The binder covered a patch of helices and loops on a bacterial xylose isomerase-like TIM barrel domain-containing protein. That surface offered aromatic rings and small hydrophobic side chains for packing, alongside a loop rich in charged residues. The binder was a 120-residue nanobody, numbered here sequentially along its chain rather than by an antibody scheme. All structures were computed models, and all binding outcomes were predicted from them, not measured.

Target sequence: MIMSQIPVGLQMYTVRDVCEKDFVGALKQVAEIGYQGVELAGTYNLPADELRDILADLNLQCAGSHVGYNDLEQTIGYHLALGCPRFGSSSMSPEGLPKDADSMAAAVAYMNQVGQTCAEQGIQIYFHNHAGEFAQIDGEYILDSLYQQTDPQLVLAQIDVFWVQYAGVDPAAYLRKYPNRSPLVHIKDMTPDRDFTEVGNGVLDWDDIFAATTEVNAGWYIIEQDQCHRPSIESAEISFNFFRSRGMA

Starting nanobody: QVQLVESGGGLVQAGGSLRLSCAASGSISPIDEMGWYRQAPGKQREVVATSILNVPPQYADSVKGRFTISRDNDKNTVDLQMNNLKPEDTADYYCRAQIVRRRGGIDSYWGQGTQVTVSS

Structure prediction before any mutation:
């Protein structure tokens, strides 16, 4: 069986301290490490055509982008011009996390509508979770209600393995619930006292997680570390080198 | 900046009980998680119990059935009721509060710790 290797990208939030000083310089350093793509966390006031050209020059794909939906048509237009095929949010409703059956149904309808609007223009949307989406409404996880009740062609998943583990749920098992629905997976590692660390330095079961991502046809590994306890570029390199050392990058 | 004040530690005989309390102040955002962690001499700090807003509480295997975490969201307090204490529960106990940012990331705040000593 011939299988494509899942590419490895960086969620630029990881290196936001460098981005704030010199976004283009941060992109160059990420490319120099060997990352094949990025997930954007802001565009740092660059016009879409400039950012597209910079990414192309650096041989970096735009795997995704974390956005808000307040001005959806402008956001779609920017990402079409950029050549970024998808974007996502951690908010499934303008009202915040659903609290009851009615607000859950409203969130499902909202996400399907955003997904439909974006799909009509060739953009996929995805939802990326934190731990709070494992709160239960009527005995069901909010995140399960979202993925099970939205149209899987309109609302895709970015399961964050750190936040799944943080909520007390098995990340590999959770990934397996939603085959063929994860264009991106957030790859983050956790210390024994539930803090962020570089991928490979923590307690997550990477053998099982990587088996699960292969089984469900994940599109990208997106490395992220929300807080770094060393210079952020070094953390990004250490995490990438974990993939390299396993023959996965 | 969130500040955490812990209380309730002390010396107790094996089989006894203690209640730890922690109050958070200075937060203008809802606190997403409050929890208890411990560090025994010569060991890494480890999670004991956590309360994530609207998620069932979680416990380390070593304390399940003996410890109970409770949280008052209006007062931003978290308590740990520790029953049937064992010498291996001896540690410094730390309160932690976390605020999850809208775009991802966590602001994490630690208390200064309170000592629990369980004598046989």

In the starting model, the binder's framework residues Y37, R45 and V47 lay against the target loop carrying D193 and R194, whose backbone was held by binder R96. Binder E33, I52 and Q98 surrounded target Y166, while CDR3 reached across to target Y13, H130, W163 and F196. Each mutant was compared with the parent, meaning the best design at that point.

The R101→K mutant was predicted to bind about as tightly as the parent, which was kept. In CDR3, the arginine had hydrogen-bonded to target Y13 while sitting near the like charge of target R16. Lysine did neither and only grazed target Q227, so the lost bond and the relieved repulsion may have offset each other.

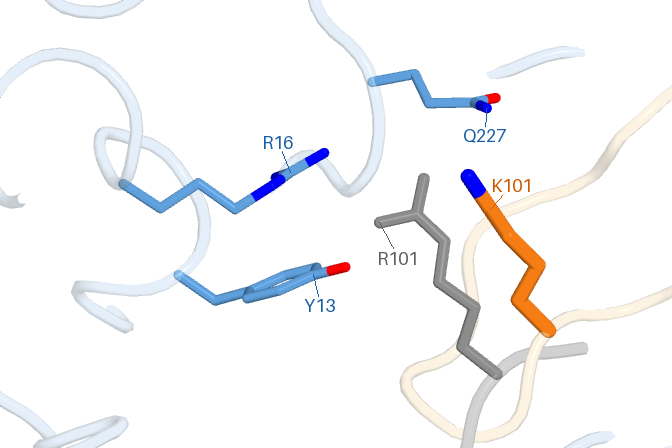
R101→K is shown with target Y13, R16 and Q227, with the old side chain in gray, the new one in orange and target residues in blue. Here and below, any dashes link polar atoms that lie close in one sampled model; some don't hold up in repeat predictions, and the text doesn't count them.

With V100→G, the binder was a weaker predicted hit than the parent. This CDR3 valine had rested against target H130, whereas the glycine could not be placed reliably. Removing the branched side chain probably cost packing and loosened the loop.

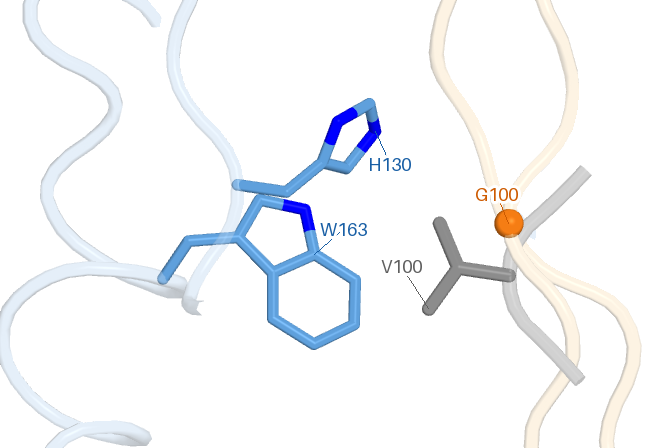
V100→G is shown with target H130 and W163.

Versus the parent, R101→S was predicted to bind worse. The arginine that bonded to target Y13 gave way to a serine whose position was uncertain. Since lysine had been tolerated, this site seemed to prefer a long or positively charged side chain.

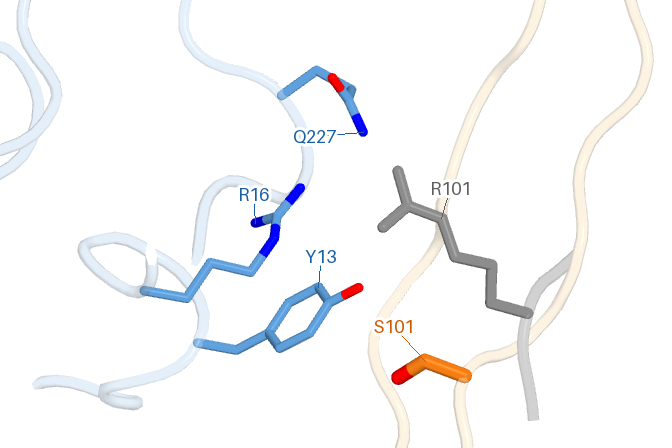
R101→S is shown with target Y13, R16 and Q227.

The R102→G mutant was predicted to bind far less tightly than the parent. This CDR3 arginine had only brushed target S90, and the glycine had no dependable placement. So light a contact did not explain so large a loss, though added loop flexibility might have contributed.

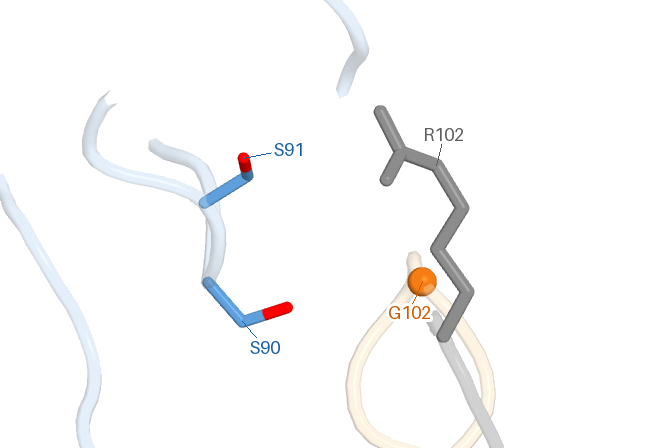
R102→G is shown with target S90 and S91.

The binder carrying D107→S was a weaker computed hit than the parent. The aspartate, also in CDR3, had made only glancing contact with target Q227, and the model left the serine's position unsettled. The contacts offered no clear cause.

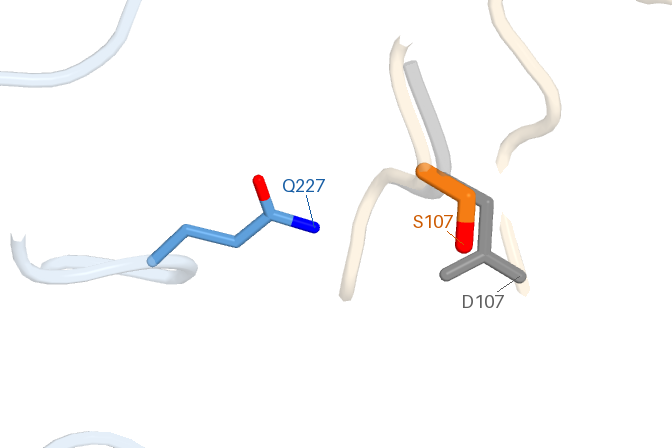
D107→S is shown with target Q227.

Compared with the parent, R102→H was expected to bind about equally well, and it was not adopted. Histidine kept the faint contact with target S90 and also skimmed target H130. Together with the glycine result, this suggested that a sizeable side chain mattered more here than arginine itself.

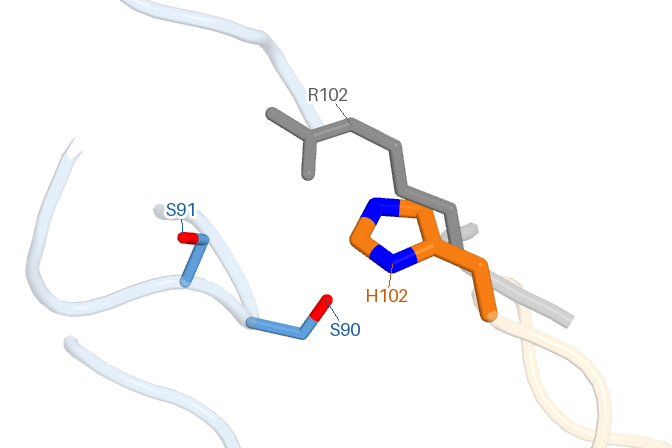
R102→H is shown with target S90 and S91.

The G105→D mutant was predicted to bind more tightly and became the parent. The CDR3 glycine had scarcely reached target Y13 and D226. Aspartate hydrogen-bonded to target Y13, packed against that ring and target Q227, and formed a salt bridge with target R16. Binder R101 also no longer sat close to R16, and binder V47 gained a backbone hydrogen bond with target P192. A carboxylate plausibly suited a site that offered both a hydroxyl donor and a positive charge.

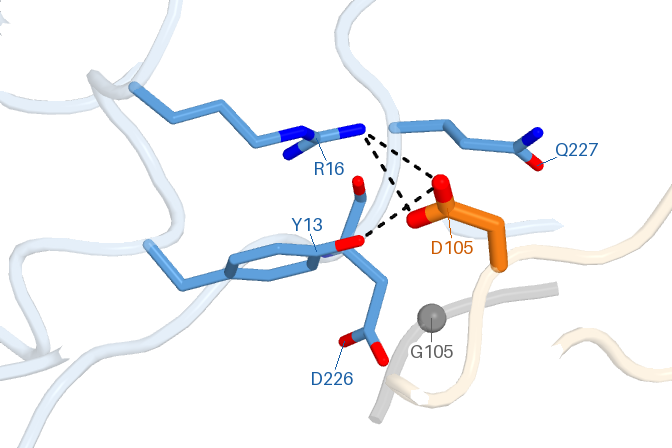
G105→D is shown with target Y13, R16, D226 and Q227.

Adding G104→L gave a weaker predicted hit than the new parent. This CDR3 glycine had lain lightly against target H130, W163, F196 and D226. Leucine packed against H130, but binder R103 and D105 both lost their packing on target Y13, suggesting that the extra bulk displaced its neighbours.

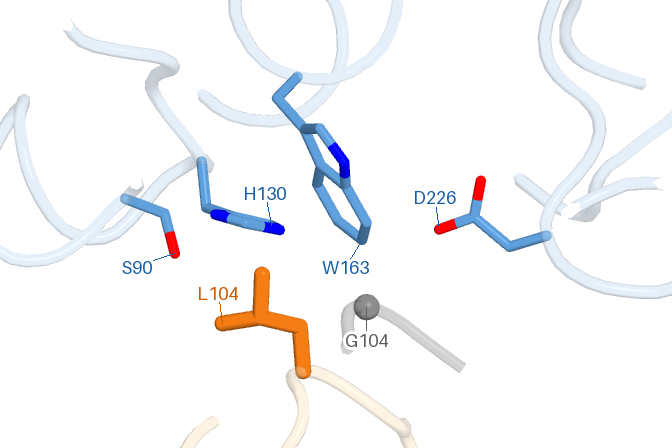
G104→L is shown with target S90, H130, W163 and D226.

Against the parent, G104→P was modelled as binding worse. Proline replaced the glycine's light contacts with packing on target Y13 and D226, while binder D105 stopped packing against target Y13 and Q227. Both replacements at 104 had gained contact as neighbours lost it, so glycine's small size or backbone freedom probably helped seat the loop.

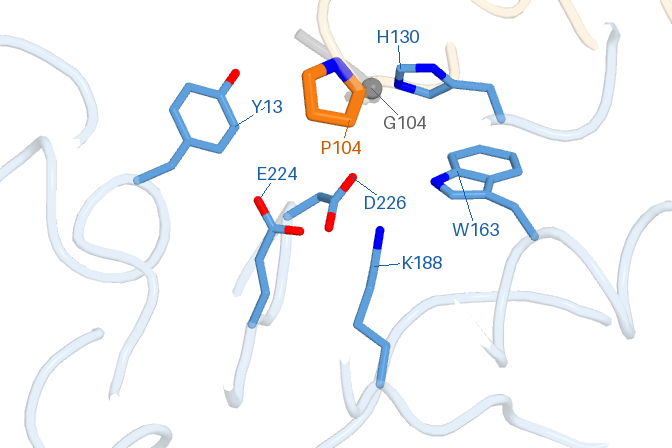
G104→P is shown with target Y13, H130, W163, K188, E224 and D226.

The P57→L mutant was predicted to bind far more tightly than the parent, and the edit was carried forward with G105→D. Neither proline nor leucine at this CDR2 position made lasting contact with the target. The gains appeared elsewhere: binder V55 packed against target F134, binder Q44 met target P192, and binder R45 formed a backbone hydrogen bond with target D193. The effect was presumably indirect, perhaps because releasing proline's backbone constraint let the binder settle differently.

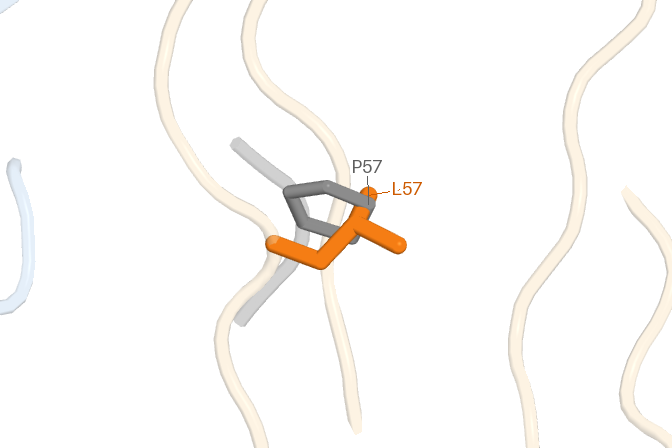
P57→L is shown with no target residue close enough to be drawn.

With V55→L, the binder was a stronger predicted hit than the parent and took its place. The CDR2 valine had touched target F134 and A135, and leucine kept both while extending to target A131 and A167. Binder Q58 gave up its contacts with A167 and gained a hydrogen bond to target R194, and binder E33 stopped packing against target Y166. The longer hydrophobic side chain likely covered this nonpolar patch more fully.

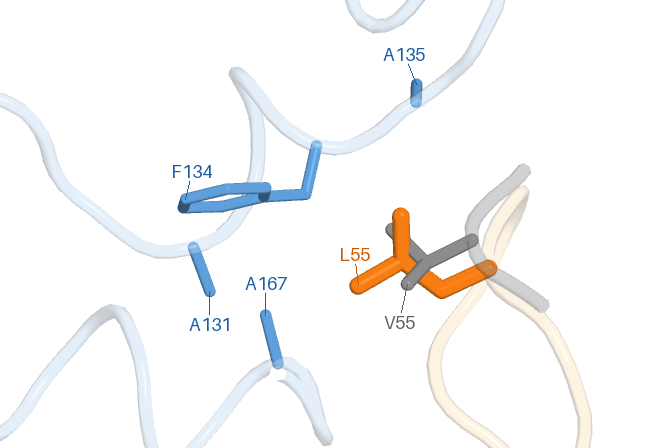
V55→L is shown with target A131, F134, A135 and A167.

Versus the parent, E33→L was predicted to bind about as well, so glutamate stayed. This CDR1 residue had made a hydrogen bond to target Y166 and a salt bridge with target R194, and leucine packed against the same partners instead. Nearby, binder T50, R96 and Q98 gained polar contacts with the target's charged loop, while binder Y37, R45 and V47 lost contacts there. The exchanges appeared to balance.

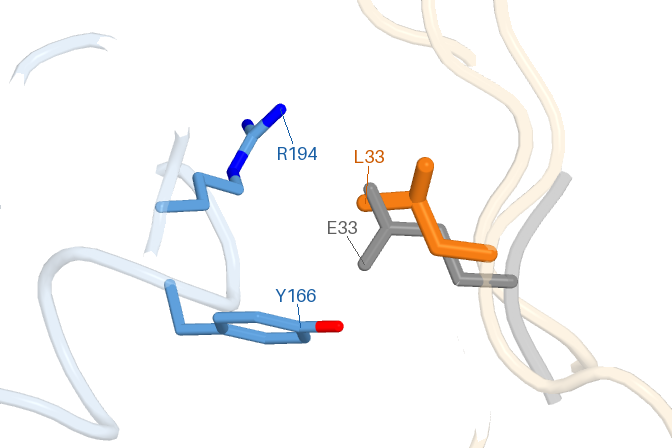
E33→L is shown with target Y166 and R194.

The D105→W mutant was expected to bind less tightly than the parent. In this parent, the aspartate still bonded to and packed against target Y13, although it sat near the like charge of target D226 and no longer bridged to target R16. Tryptophan lay against target R16 and Q227 instead, and binder E33 lost its bond to target Y166. The large ring apparently could not make up for the lost hold on Y13.

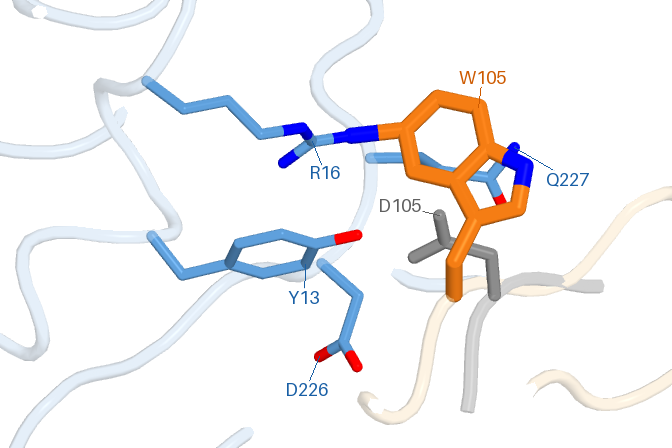
D105→W is shown with target Y13, R16, D226 and Q227.

The binder with R96→E was a far weaker predicted hit than the parent. From the base of CDR3, arginine had hydrogen-bonded to the backbone of target D193 and R194, whereas glutamate found no stable partner on the target. Binder E33 also lost its bonds to target Y166 and R194, although other CDR3 residues gained contacts with target Y166 and Y13. A carboxylate cannot donate hydrogen bonds to backbone carbonyls, and target D193 and D195 may also have repelled it.

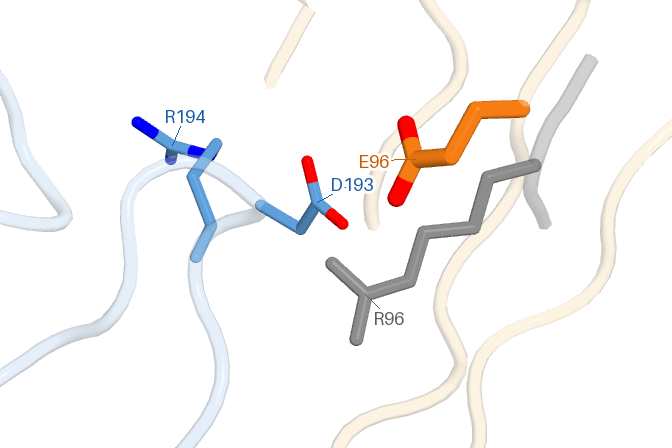
R96→E is shown with target D193 and R194.

The best design overall was G105→D + P57→L + V55→L. It was predicted to bind far better than the starting nanobody, and its interface was modelled with confidence.

Final nanobody: QVQLVESGGGLVQAGGSLRLSCAASGSISPIDEMGWYRQAPGKQREVVATSILNLPLQYADSVKGRFTISRDNDKNTVDLQMNNLKPEDTADYYCRAQIVRRRGDIDSYWGQGTQVTVSS

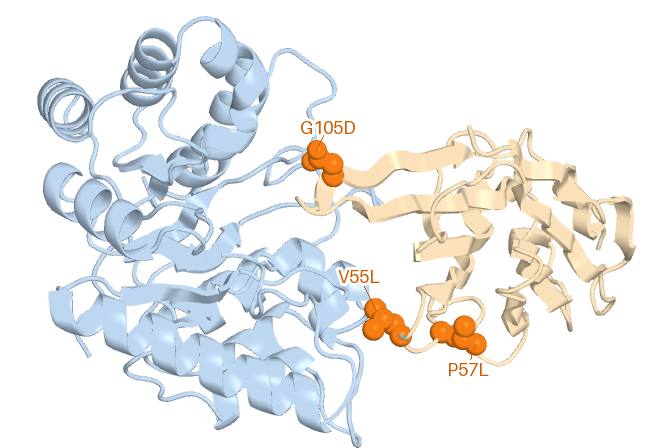
The whole final complex is shown with the target in pale blue, the binder in pale orange and the side chains that differ from the start as orange spheres.

Against this target, the predictions favored a binder that held the charged loop, the nonpolar patch and the aromatic residues together. At target P192 to R194, that meant framework packing and a positive hydrogen-bond donor at binder position 96. Around target F134, it meant leucine at binder 55, apparently helped by leucine in place of proline at 57. Target Y166 was held by binder I52, Q98 and position 33, where glutamate and leucine served about equally, while binder V100 and I106 covered target W163. Beside target Y13, the preference at binder 105 was aspartate, a small hydrogen-bond acceptor, with glycine at 104, arginine or lysine at 101, and arginine or histidine at 102. The predictions argued against reversing the charge at 96, putting leucine or proline at 104 or tryptophan at 105, and trimming 100, 101, 102 or 107 to very small residues, even where the original contacts looked slight.